# Mutating a minibinder against Bacillus 3-oxoacyl-ACP synthase

Target sequence: MIQEQTKIPRPILTQDAKERIENKLLISYLGEEEVLLTYYKDGYLYKNYITVADINPLNKTITCTDVVFHNQRMFKFGDVVEVE

Starting minibinder: NEKEIKKEARKIFKILASEKNAERFYNLLKNNKELYEFVLKTLERKIKKQKSFIIKRKLRKLKKLLKEAYKEAQ

Backbone model:
């Protein structure tokens, strides 16, 4: 049987999970530490190794440097599902 | 030796972010002025560059915690 790739709804995070994510992003920002970022986009979860270059709470975004391609990417905080 | 300082500084940043485990925090800073100054300078640099009032305030709190921990560790 062939399994079709099915879109998932946006994950709902507990307040504790949001706080853990915030702390891990702050650690990456302060220490320039590589972390595995899991984010939701258009029904799917994606994973990228990044370092956090900036945090913007007014726009609710983070600016990250991709570890592999060295380009900068911006993510909405609400799209972040996990940081490892 | 700079690579070693950065490795130890990551431990300090993890503790600062959690605001827990104060005893481990003091042990890392005891008799290690070089580590303390590296972490302090990093925080000061981030504070200076940060445009967000909210993040500046959080970083200044972490700077205060670091200074207090270093003083108490001596």

All structures and binding effects here came from computation rather than experiment.

## K46L and I55L

With K46L and I55L, the mutant was predicted to bind less well than the working design, initially the starting sequence. In helix 3, K46 had packed against target Y29 and L30, hydrogen-bonded to the Y29 backbone and formed a salt bridge with E32. Leucine can make neither polar interaction. Binder I55, in helix 4, had contacted target I55 and P57. The mutant had no reliable pose, leaving its contacts unknown.

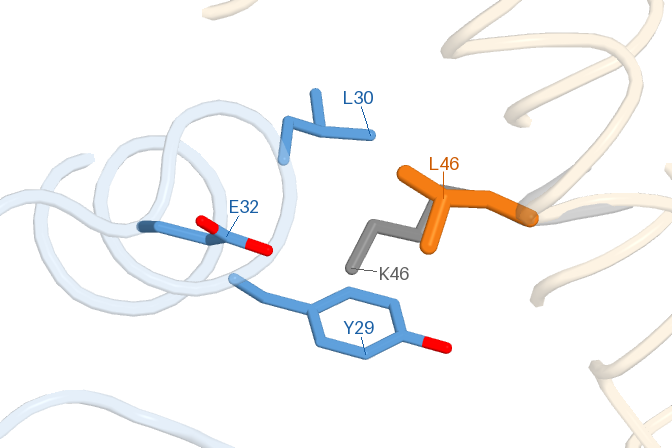
K46L beside target Y29, L30 and E32, with the old side chain gray, the new one orange and target residues blue. The close-ups each come from a single predicted structure, whose polar contacts are dashed; the description keeps to bonds found in a majority of the models.

## R45F and K46R

The R45F, K46R mutant was expected to bind less tightly than the working design, and it could not be placed confidently. R45, in helix 3, had only grazed target E32, but phenylalanine removed a positive charge near that acid. Arginine kept the charge at 46, though its broader tip may have fitted poorly.

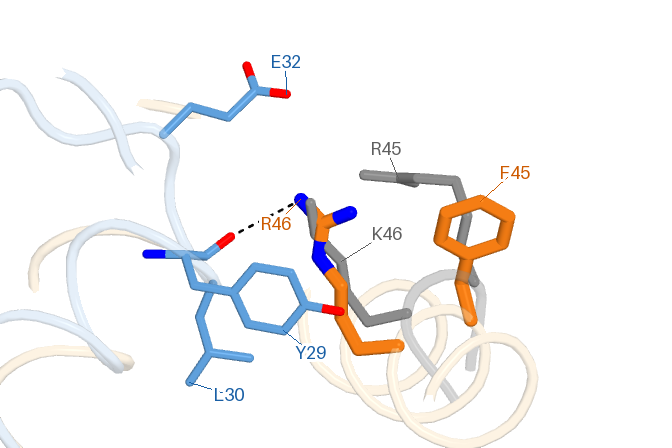
K46R and R45F with target Y29, L30 and E32.

## R45K, I54F and K58M

Combining R45K, I54F and K58M worsened predicted binding. In helix 4, I54 had rested on target P57 and K58 on target L26. The mutations added bulk at 54 and removed charge at 58, but without a dependable pose the cause remained unclear.

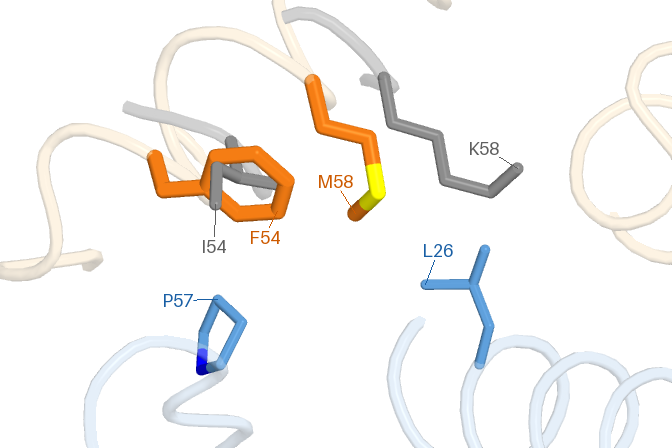
I54F and K58M with target L26 and P57.

## Q50I, S52Y and I55M

For Q50I, S52Y and I55M, the computed effect was roughly neutral. Loop residue 50 lost its hydrogen bonds to target Y29 and D54, and methionine at 55 kept contact with target I55 but lost P57. Tyrosine at 52 extended serine's contact with P57 across target I55, N56 and L58, hydrogen-bonding to N56. Gains and losses may have cancelled, and the working design stayed unchanged.

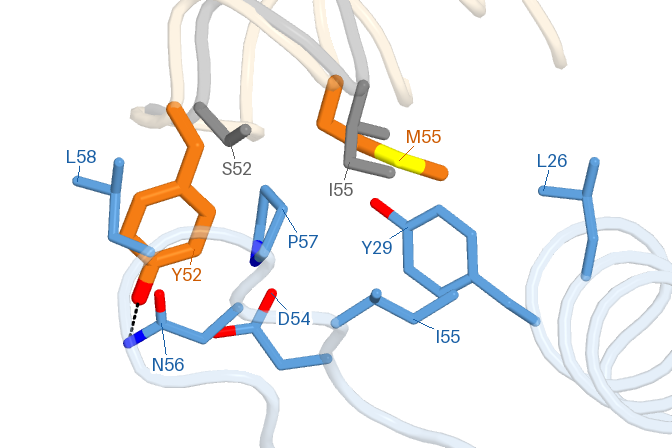
S52Y and I55M with target residues including I55, N56, P57 and L58.

## K14E, K58R and L59I

K14E, K58R and L59I together gave a tighter predicted binder, which became the working design. Arginine at 58 still lay against target L26 and added a hydrogen bond to N23, plausibly through its longer reach. I59 packed against target L30, which leucine had only brushed, and binder L43 also gained contact there. Position 14, in helix 1, stayed on target I27 despite the charge reversal. No mutation could be credited alone.

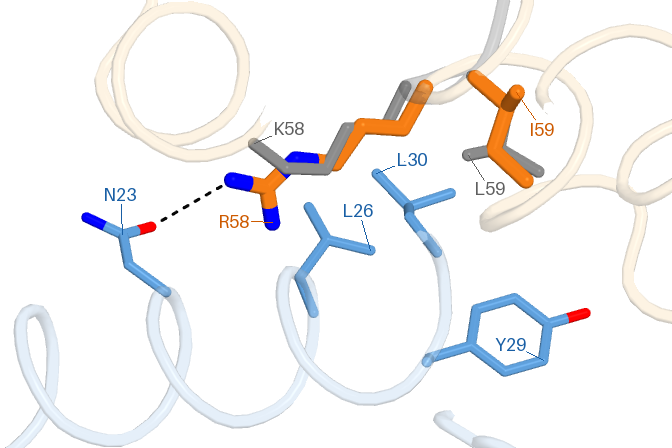
K58R and L59I with target N23, L26, Y29 and L30.

## A17I and L62A

With A17I and L62A, the mutant outperformed the working design in predicted binding, and both were kept. Alanine at 17, in helix 1, had contacted only target I27, whereas isoleucine lay against N23, L26, I27 and L30. Covering this largely hydrophobic helix face probably outweighed losing the marginal contacts of binder L62 with L26 and L30.

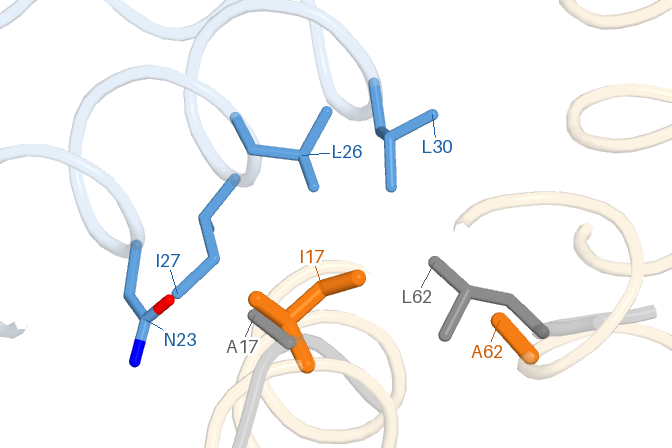
A17I and L62A with target N23, L26, I27 and L30.

## E19G and A69L

The E19G, A69L mutant was expected to bind more tightly and replaced the working design. Neither loop position 19 nor helix 4 position 69 touched the target consistently, before or after, so contacts did not explain the gain.

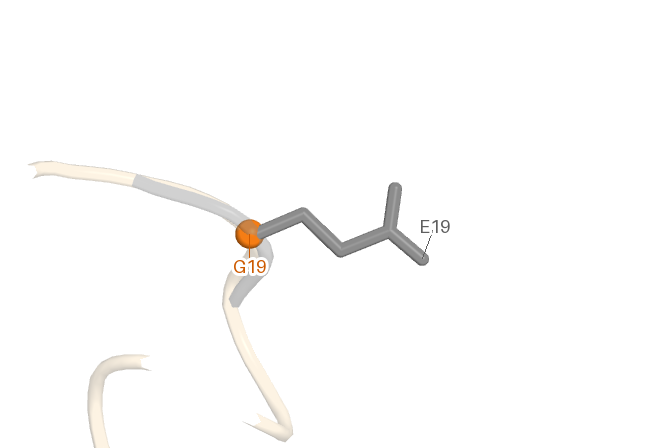
E19G, with no target residue close enough to draw.

## I17L and I55L

Introducing I17L and I55L sharply worsened predicted binding. Leucine at 17 held on to target L26 and L30 but lost N23 and I27, while leucine at 55 retained target I55 and P57. This suggested that shape mattered at 17 as well as hydrophobicity, although I55L may have contributed.

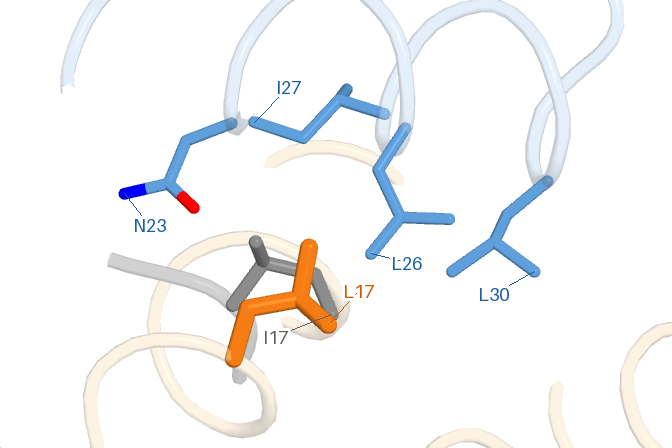
I17L with target N23, L26, I27 and L30.

## K11E and F25A

The modelled effect of K11E and F25A was about neutral, and they were not adopted. These positions, in helices 1 and 2, had no lasting target contact in either form, which probably explained the tolerance.

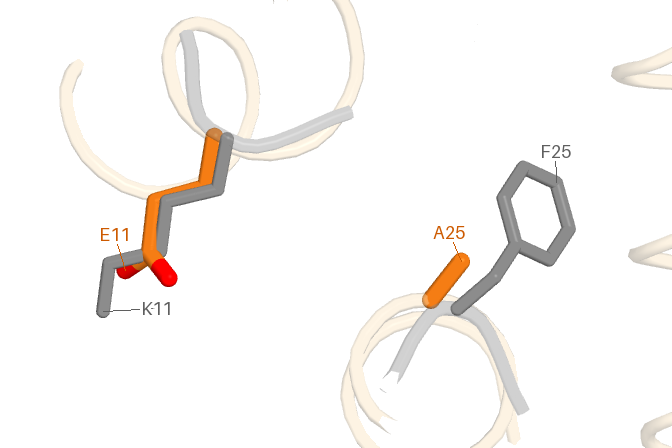
K11E and F25A, with no target residue close enough to draw.

## R10Y and R58F

R10Y with R58F produced a much looser predicted binder than the working design. R10, in helix 1, had formed a salt bridge with target E33, whereas tyrosine only packed against E33 and I27. Phenylalanine at 58 lost the hydrogen bond to target N23 and scarcely reached L26. Either loss could have been responsible.

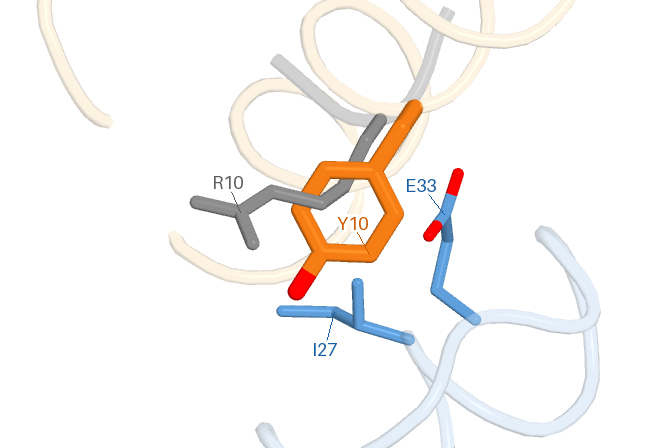
R10Y with target I27 and E33.

## R10H, F13L and R58F

With R10H, F13L and R58F, the mutant fell far behind the working design in predicted binding. H10 touched target E33 without a salt bridge. The smaller leucine at 13, in helix 1, kept target L30 but lost G31, whose lack of a side chain leaves room for a ring. F58 packed against L26 but again could not hydrogen-bond to N23. Binder I55 also lost contact with target I55.

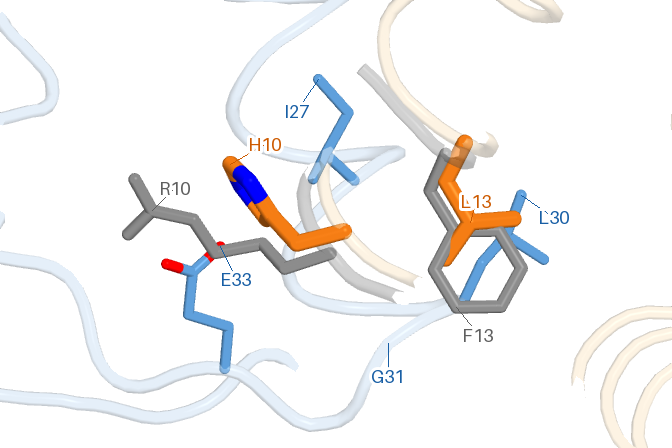
R10H and F13L with target I27, L30, G31 and E33.

## E23S, N27Q and F38Y

The E23S, N27Q, F38Y mutant was expected to bind about as well as the working design, which was retained. Old and new residues at these binder positions, in helices 2 and 3, made no steady contact with the target.

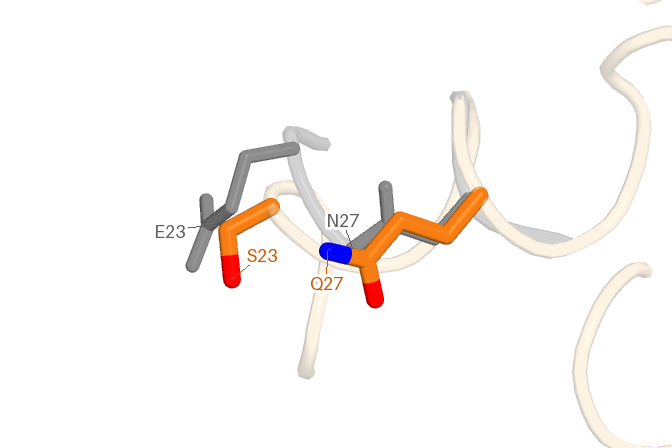
E23S and N27Q, with no target residue close enough to draw.

## E2L, F25A and F38Y

With E2L, F25A and F38Y, predicted binding held roughly level, and none was carried forward. Position 2, at the start of helix 1, stayed out of the interface, as did 25 and 38.

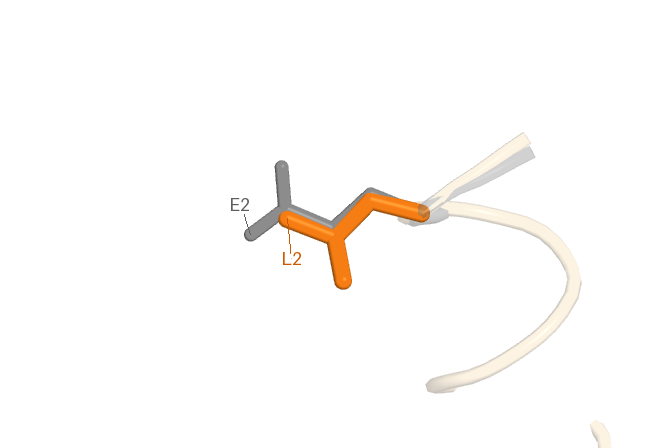
E2L, with no target residue close enough to draw.

## R10V and I17E

The computed effect of R10V and I17E was strongly unfavorable. Valine touched target E33 but could not pair with its charge. Glutamate at 17 kept only target L26, losing N23, I27 and L30. A carboxylate is costly to bury against hydrophobic side chains, making I17E a likely contributor.

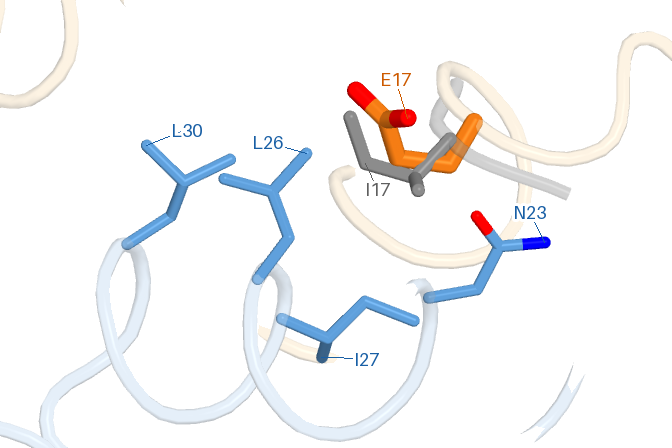
I17E with target N23, L26, I27 and L30.

## I54L and I55F

I54L and I55F yielded a far weaker predicted binder. Position 54 lost its contact with target P57. Phenylalanine at 55 added target L26 and Y29 to its contacts with I55 and P57, but binder Q50 lost its hydrogen bond to Y29. The ring may have crowded the site, so broader contact did not imply a better fit.

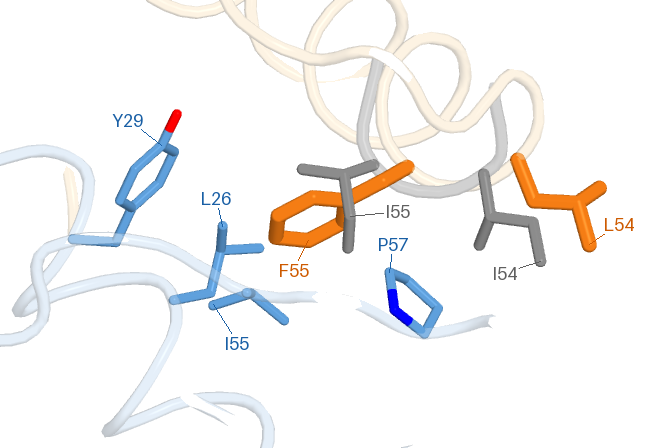
I55F and I54L with target L26, Y29, I55 and P57.

## R10Y and I54A

With R10Y and I54A, the mutant roughly matched the working design in predicted binding and was not kept. Tyrosine again traded the salt bridge with target E33 for packing on I27 and E33, and alanine lost target P57. Both losses therefore seemed tolerable, pointing to R58F and I55F as the likelier causes of the earlier drops with R10Y and I54L, respectively.

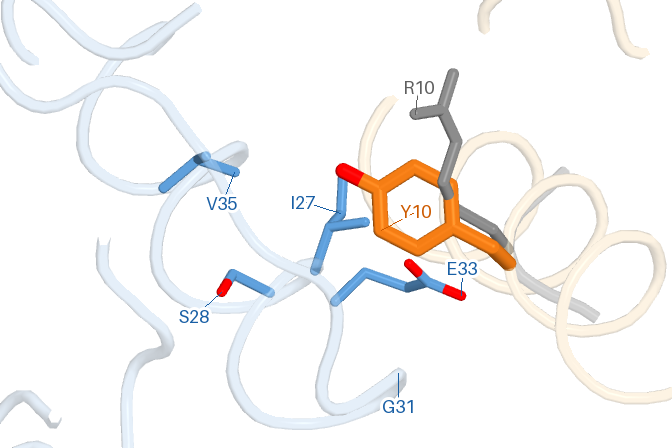
R10Y with target residues including I27, G31 and E33.

## S18N, L43A and R58I

The S18N, L43A, R58I mutant was expected to bind far less tightly, and it had no trustworthy pose. S18, in helix 1, had only skimmed target N23. Alanine removed most of the helix 3 side chain that had packed against target L30, and isoleucine could not reproduce the hydrogen bond from R58 to N23. Their separate effects were unresolved.

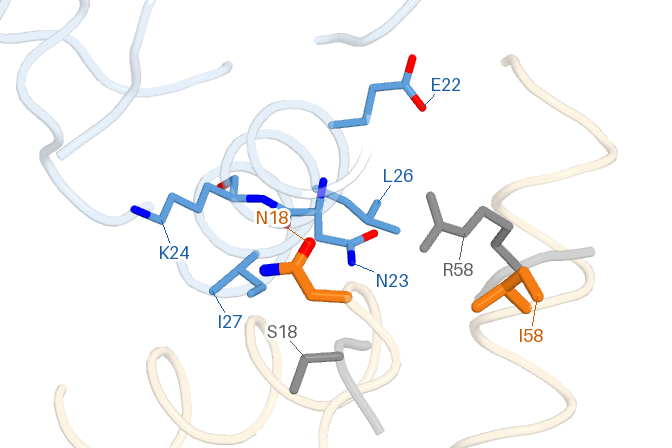
R58I and S18N laid onto the earlier design's pose, with target residues including N23, L26 and I27.

## The resulting design

The best design carried K14E, A17I, E19G, K58R, L59I, L62A and A69L. It had a confidently modelled interface and was predicted to bind far better than the start.

Final sequence: NEKEIKKEARKIFEILISGKNAERFYNLLKNNKELYEFVLKTLERKIKKQKSFIIKRRIRKAKKLLKELYKEAQ

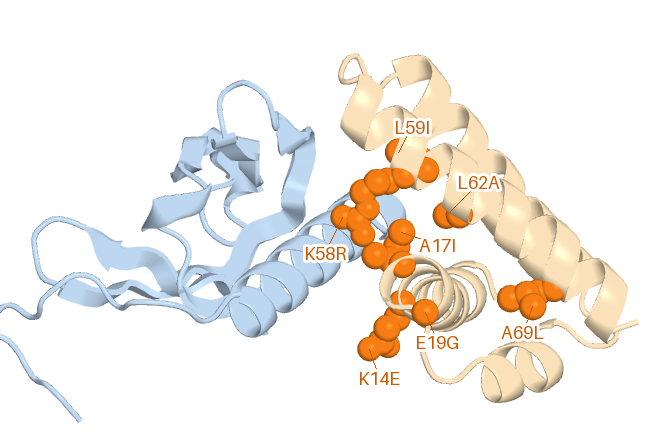
The final complex, with the target pale blue, the binder pale orange and side chains that differ from the start as orange spheres.

## What this target wants

The predictions favored close hydrophobic packing on the target helix bearing L26, I27 and L30, supplied by binder F13, I17, L43 and I59. Isoleucine appeared to suit 17 best, with leucine and glutamate both covering less of that surface. Binder I55 covered target I55 and P57, and mutants with leucine or phenylalanine there fared worse.

Around this patch, the models favored long, positively charged side chains: R58 reaching target N23, K46 engaging Y29 and E32, and R45 also pairing with E32. Every mutant that replaced K46 or put a hydrophobic residue at 58 had poorer predicted binding, though each carried other mutations too.

Positions 10, 50, 52 and 54 appeared more adaptable, and most changes outside the interface mattered little, E19G with A69L being the unexplained exception. Overall, the predictions argued against charge at 17, aromatic bulk at 55 and giving up the polar side chains at 46 and 58.